Nanobody changes at a surface of the damage-inducible protein DinB

The surface that the nanobody covers on DinB, a damage-inducible protein from the Bacteroidota/Chlorobiota group, consists of helices, adjoining loops and a little strand. Every structure here is a model, and each effect on binding is calculated rather than measured.

Target sequence: MATEYFSRLYTYDNHVNRQVLAQLRQLGTVGEQSRNVFSHLLQAKKLWMWRMRGEDYRTLIVWPELSWEECELLIEENEQDWTKFIAGLDDVALDHEVAYTNSKGNQFSSPIREILTHVLIHGGYHRGQIASAVRRGGAEPLLTDYIAWTRGEV

Starting nanobody sequence: QVQLQQSGGGLVQAGGSLRLSCAASGRTSRINSMGWFRQAPGKEREFVGGIILGGDYTTYADSVRGRFTISRDDAKATVYLQMNSLKPEDTAVYYCATAYYYGLKNFEDYVDIWGQGTQVTVSS

Computed backbone of the complex, before any changes:
């Protein structure tokens, strides 16, 4: 089942976001340099959930100034919302198109399958930026490779 | 923000037909799935069937498959339940329901708004 596969991928995504939060909090000033990007990563996931549910997502600040505590709460909120959303999907709904606007006001429509995939890739993109910043700051970034997770190594 | 108005129902002899209507008003852009439930006296509410709006995706409980059909009229923001070959066992209060999410799996857990209910009575 395609929806079952997405449930697995989102389990991975939730797991590595928690691990990254824990590392950034421990790294002091080095971790603080990435708080903006990490906040955005989490907020973008909420933005897509609100687009999917028809919420007033235009009120969301895409690059919020979140505390570490607020980041933790947002990880929990996102996990609950996306787990429930994916659990309720029928496979036939994956091709249903969701209409939305971007931050510039342009109108788009995308299949749910592509939105689910985008959220995962977008997370990976920003975790890559965070890993680079952690290394530049003199620390060893966490391993967050999906394939390593499938082997139980992360 | 969303209101549901049900109509149809009533008394019919076994073997007969009825059509139930569920008209949505208000902020209907949030509605992505609609469905029908029924509750017979002394029994738990059960799923009858549903539709994912924006496509022609429908599903039905086994007890009504082949006898009941869900359709819609977008101009009227209305969903219909056509009930054919009715049996006394179909006697119940029928509720329409709507949800934000795009699916019918475990639909009751996702319902946001319930209709007021309409009585269907099938005499033997």

Residues are numbered sequentially along each chain, not by an antibody scheme. All changes are in the binder, within its binding loops CDR1, CDR2 and CDR3. Each step modifies the baseline, the best design so far, and is compared with it. The first baseline is the starting nanobody, which has no reliable modelled position on the target.

Step 1. R30N in CDR1 and Y102V in CDR3 are together predicted to be harmful. The binder loses a positive charge and an aromatic ring, but neither version docks convincingly, so contacts cannot explain the result. Both changes are dropped.

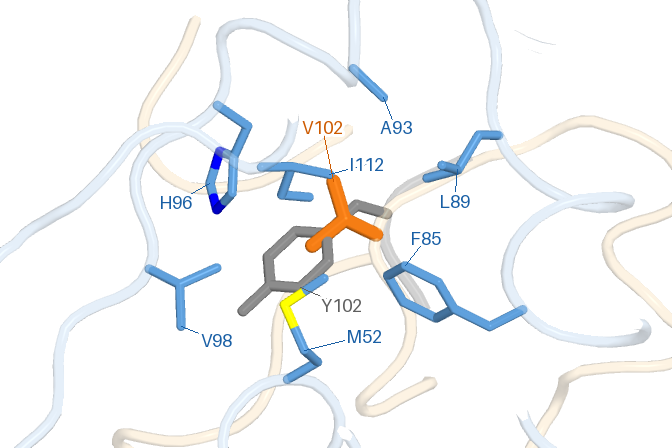
Y102V is shown near target residues including Met52, His96, Val98 and Ile112, with the old side chain gray, the new one orange and the target's residues blue. Throughout, dashed lines are the polar contacts of just the one model drawn; a bond that most other predictions lack is treated as absent in the text.

Step 2. L53H in CDR2 is predicted to be tolerated, with no real gain. A polar ring replaces a hydrophobic side chain, and the binder's placement remains uncertain. The baseline keeps Leu53.

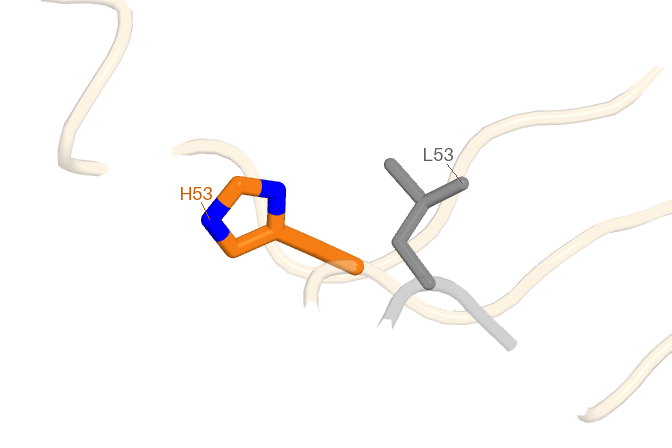
L53H is shown with no target residue near enough to draw.

Step 3. The prediction for R30L with Y102H is damaging. The CDR1 position turns hydrophobic and the CDR3 ring becomes smaller and more polar. With no trustworthy complex to inspect, the cause is unclear, and neither change is kept.

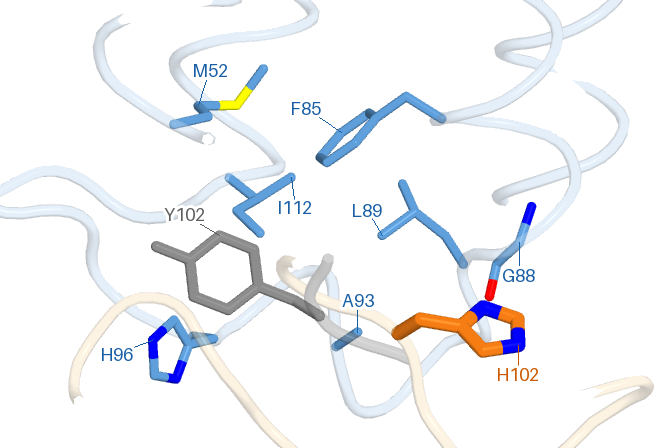
Y102H is shown near target residues including Met52, Phe85, Leu89 and His96.

Step 4. Y100E and Y110W, both in CDR3, are predicted to be harmful as a pair. One introduces a negative charge and the other a larger ring. The model again settles on no clear arrangement that could show which matters, and the baseline stands.

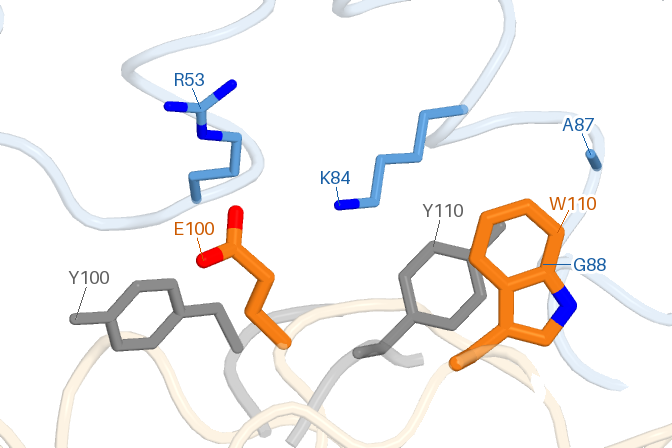
Y110W and Y100E are shown with target Arg53, Lys84, Ala87 and Gly88.

Step 5. Combining Y57P in CDR2 with L104A in CDR3 is predicted to be damaging. Both remove hydrophobic bulk, and proline also constrains the backbone. No dependable contacts exist to test either explanation, and the pair is discarded.

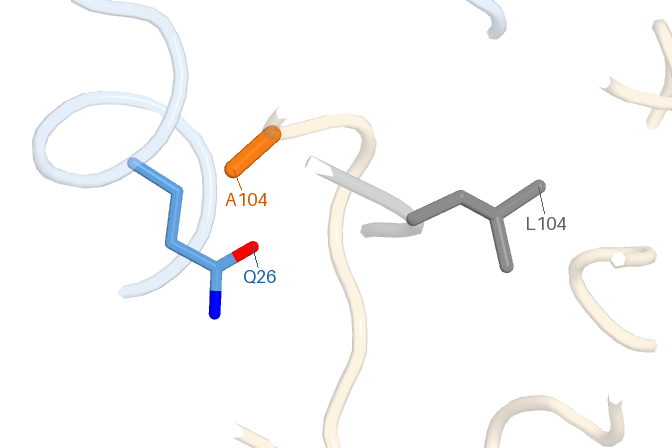
L104A is shown near target Gln26, with the old binder laid onto the new pose.

Step 6. Y100S with L104I, both in CDR3, is predicted to be highly advantageous. For the first time the binder takes up a well-defined position. Its Ser100 lies against target Arg53 and hydrogen-bonds to it, while the backbone of its Ile104 hydrogen-bonds to target Asp90. A small hydroxyl side chain may suit the arginine by accepting a bond without crowding it, and the branched isoleucine may help shape the loop. Neither change can be credited alone, and both enter the baseline.

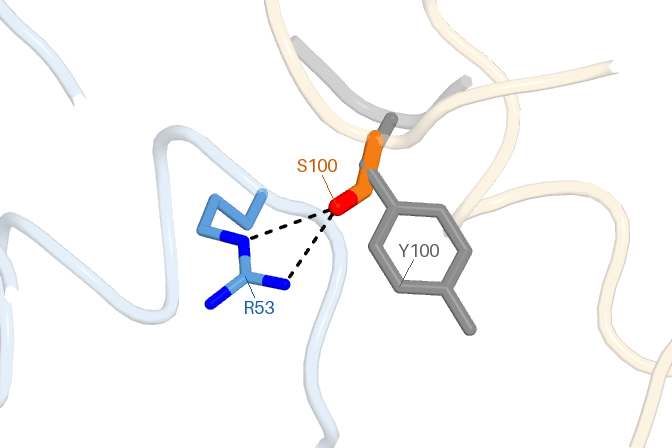
Y100S is shown with target Arg53.

Step 7. S100R with Y101F in CDR3 is predicted to be severely damaging. In the baseline, binder Ser100 and Tyr101 both hydrogen-bond to target Arg53, and the tyrosine rests against target Arg53, Lys84 and Phe85. The variant no longer has a credible placement. It removes both hydroxyls and brings a positive charge toward a positive target residue, and either effect could be responsible. The baseline is unchanged.

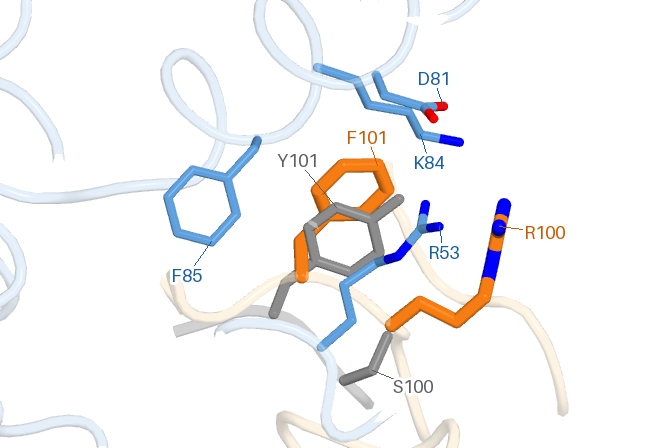
Y101F and S100R are shown with target Arg53, Asp81, Lys84 and Phe85.

Step 8. R30S in CDR1 is predicted to be harmless, though no improvement. Binder Arg30 forms a salt bridge with target Glu55 but also sits near the like charge of target Arg53. Serine only grazes target Arg53 and Gly54. The lost attraction and the relieved repulsion may roughly cancel, and Arg30 stays.

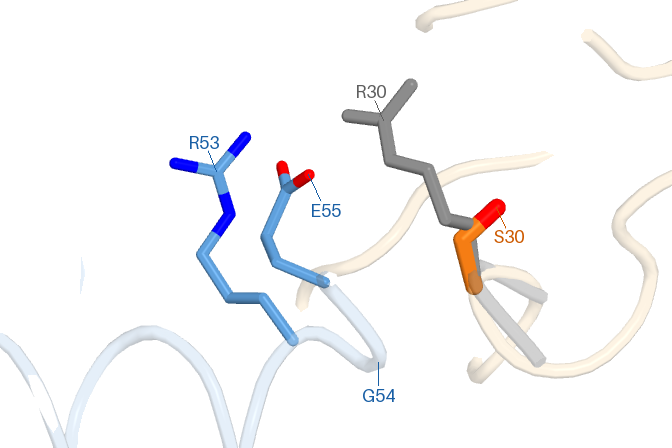
R30S is shown with target Arg53, Gly54 and Glu55.

Step 9. For Y57W in CDR2, the predicted effect is very harmful. Tryptophan lies against target Val92 just as tyrosine does, but elsewhere binder Tyr101 loses its hydrogen bond to target Arg53. The larger ring may shift the binder enough to disturb that bond. Tyr57 is retained.

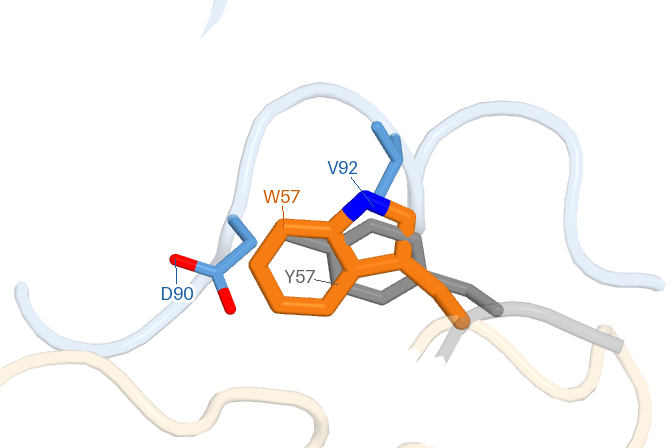
Y57W is shown with target Asp90 and Val92.

Step 10. R30D in CDR1 and Y57Q in CDR2 are jointly predicted to be highly damaging. The model can no longer place the binder with confidence. Aspartate would put a negative charge near target Glu55, the former salt-bridge partner, and glutamine lacks the ring that covered target Val92. The two effects cannot be separated, and both changes are dropped.

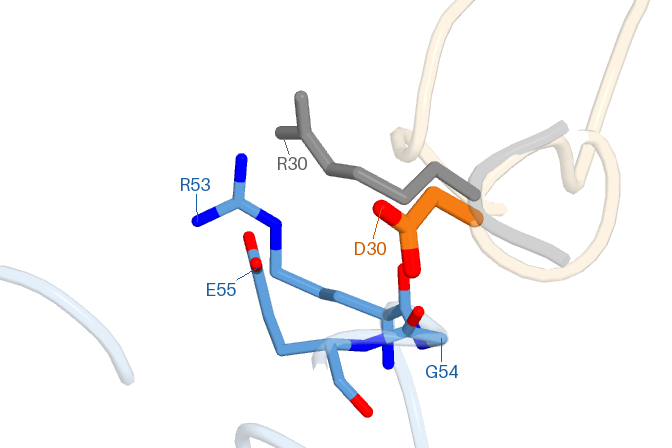
R30D is shown with target Arg53, Gly54 and Glu55, with the variant laid onto the earlier design's pose.

Step 11. G55S in CDR2 is predicted to be helpful. Glycine and serine both make only glancing contact with target His96, so the contacts do not account for the gain. Serine allows fewer backbone conformations and may steady the loop. Ser55 joins the baseline.

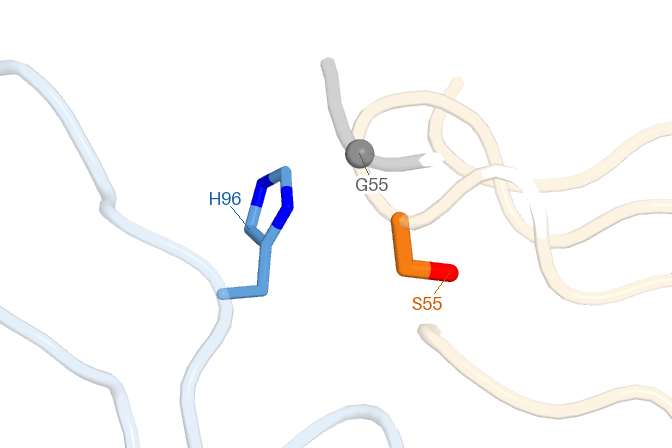
G55S is shown with target His96.

Step 12. R30L, this time alone, is predicted to be harmful. Leucine still lies against target Glu55, but the salt bridge, the packing on target Gly54 and the repulsion from target Arg53 disappear. Elsewhere, binder Asn32 gains a hydrogen bond to the backbone of target Arg53, and binder Ile52 meets target Ala93 and His96, while binder Ile104 loses its backbone bond to target Asp90. Since serine was tolerated at position 30, the cost may come less from the missing charge than from a hydrophobic group in polar surroundings. Arg30 remains.

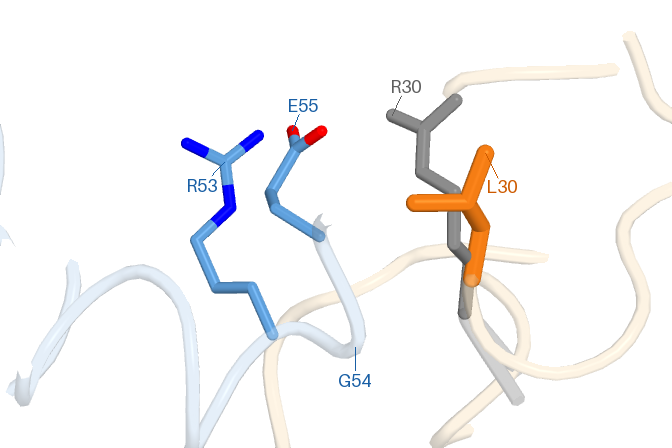
R30L is shown with target Arg53, Gly54 and Glu55.

Step 13. A damaging effect is predicted for D109N in CDR3. Both side chains only brush target Lys84, so direct contacts offer little explanation. Neutralizing the aspartate may remove a longer-range attraction to that lysine. The baseline keeps Asp109.

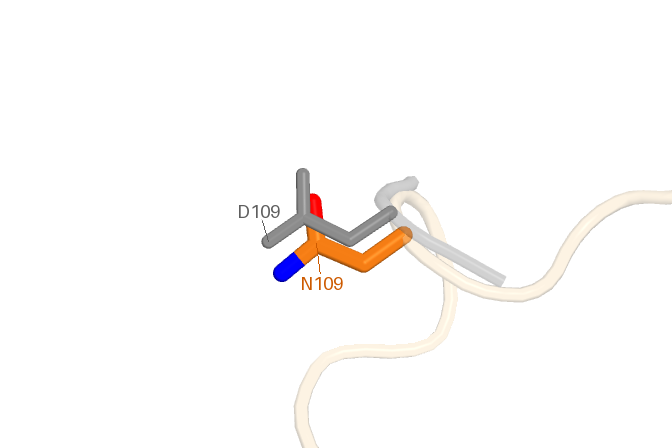
D109N is shown with no target residue within drawing distance.

Step 14. I104K in CDR3 is predicted to be strongly harmful. Binder Ile104 hydrogen-bonds to target Asp90 through its backbone, whereas the lysine variant has no reliable docking position. A positive charge might seem suited to the aspartate, but the loop may depend on the compact, branched shape of isoleucine. The change is discarded.

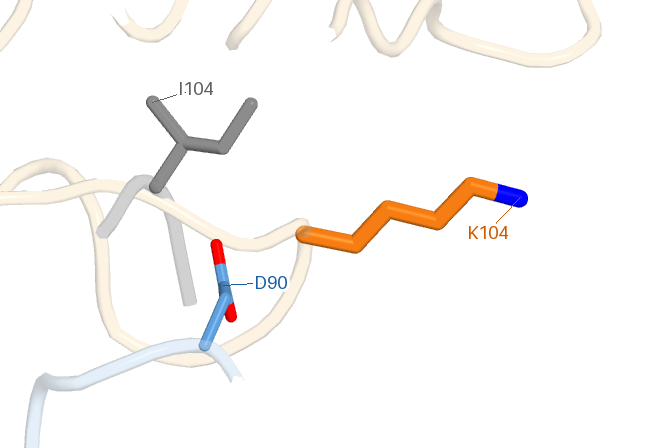
I104K is shown with target Asp90, with the variant superimposed on the earlier design's pose.

Step 15. S100T in CDR3 is predicted to be very damaging. Threonine preserves the hydrogen bond and packing with target Arg53. However, binder Tyr101 loses its own bond to that arginine, and binder Ser29 loses one to the backbone of target Gly54. One extra methyl group apparently disturbs the neighbors, which suggests a tight space and fits the poor results of variants with other larger residues here. Ser100 stays.

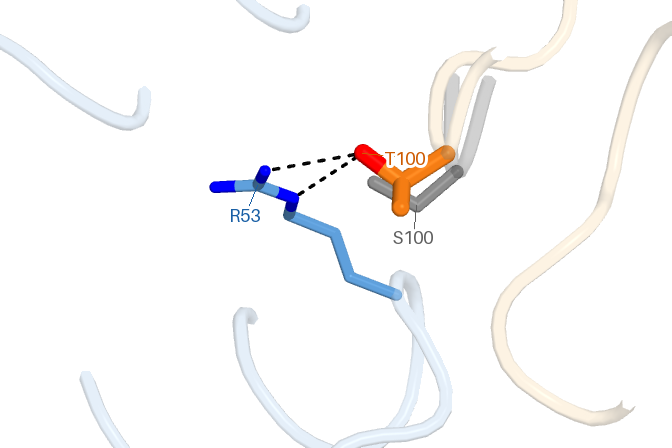
S100T is shown with target Arg53.

Step 16. With I52F in CDR2, the prediction is severely harmful. Isoleucine rests on target Asp90, whereas phenylalanine lies against target Ala93 and His96. Binder Tyr102 gains contact with target Val98. Binder Arg30 moves away from the charge of target Arg53 and bonds to the backbone of target Gly54, but loses its salt bridge with target Glu55, and binder Ser29 loses its bond to that glycine. The bulky ring seems to rearrange the interface at a cost the new contacts do not repay. Ile52 is kept.

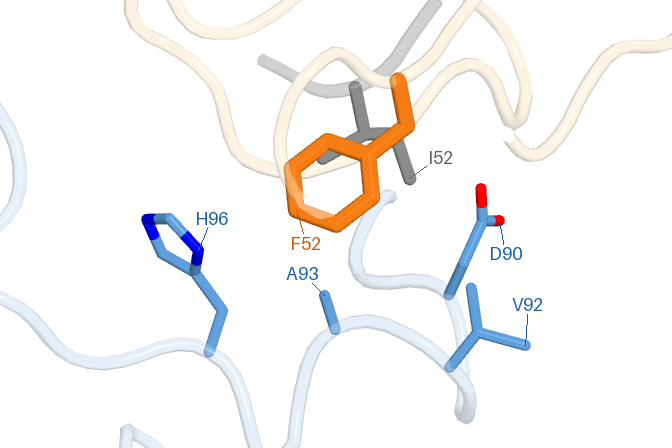
I52F is shown with target Asp90, Val92, Ala93 and His96.

Step 17. G103A in CDR3 is predicted to be advantageous. Glycine lightly touches target Gly88 and Asp90, and alanine only Gly88, so the main differences lie elsewhere. Binder Tyr57 gains a hydrogen bond to target Asp90, binder Ile52 packs against target His96, and binder Tyr102 reaches target Val98. Backbone-mediated bonds are lost between binder Ser29 and target Gly54, binder Tyr102 and target Met52, and binder Ile104 and target Asp90. Alanine may restrict CDR3 to a shape that seats the binder better overall. Ala103 enters the baseline.

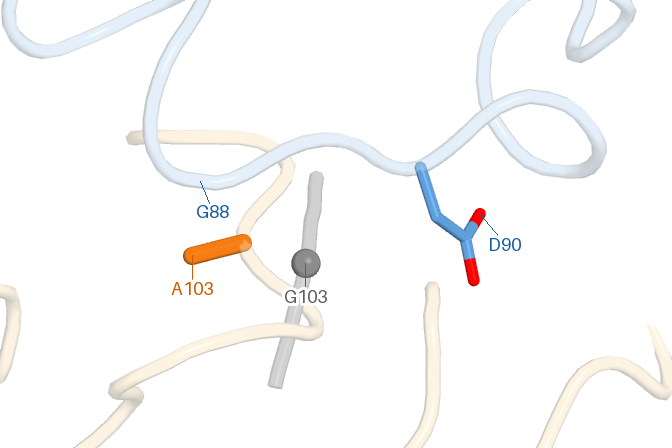
G103A is shown with target Gly88 and Asp90.

The best design is this last baseline, which carries G55S, Y100S, G103A and L104I. It is predicted to bind far better than the starting nanobody, and its interface is modelled with confidence.

Final nanobody sequence: QVQLQQSGGGLVQAGGSLRLSCAASGRTSRINSMGWFRQAPGKEREFVGGIILGSDYTTYADSVRGRFTISRDDAKATVYLQMNSLKPEDTAVYYCATASYYAIKNFEDYVDIWGQGTQVTVSS

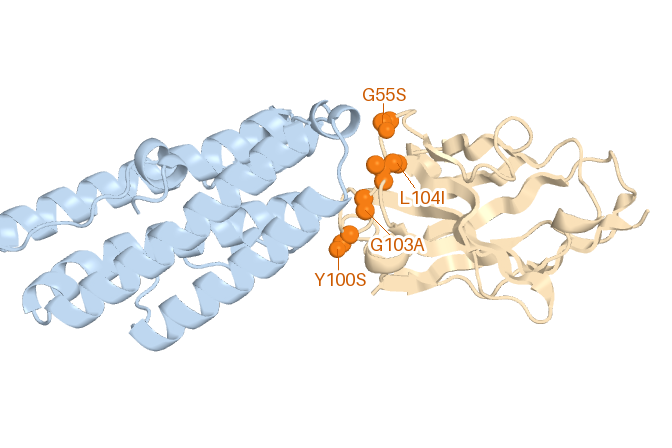
The whole final complex is shown with the target pale blue, the binder pale orange and the side chains that differ from the start as orange spheres.

In the final model, CDR3 carries most of the interface. Binder Ser100 and Tyr101 hydrogen-bond to target Arg53, and Tyr101 also packs against it and target Lys84 and Phe85. Binder Tyr102 covers a largely hydrophobic patch of target Met52, His96, Val98 and Ile112. Binder Ile104 and Lys105 bond backbone to backbone with target Gly88 and rest on target Asp90, while binder Asp109 and Tyr110 hydrogen-bond to target Lys84 through its backbone or their own. From CDR2, Tyr57 engages target Asp90 and Val92, and Ile52 meets target His96. From CDR1, Arg30 pairs with target Glu55, and Asn32 bonds to the backbone of target Met52.

The predictions favor a binder with a very small hydroxyl side chain at 100, tyrosine at 57, isoleucine at 52 and 104, and a negative charge at 109. They prefer serine at 55 and alanine at 103 to glycine, and accept arginine or serine at 30. Tyrosines at 101, 102 and 110 suit their modelled contacts, although none was changed alone. The predictions argue against added bulk at 52, 57 or 100, lysine at 104 and leucine at 30. They also favor preserving the hydrogen bond from binder Tyr101 to target Arg53, whose loss accompanies large predicted setbacks even when the changed residue keeps its own contacts.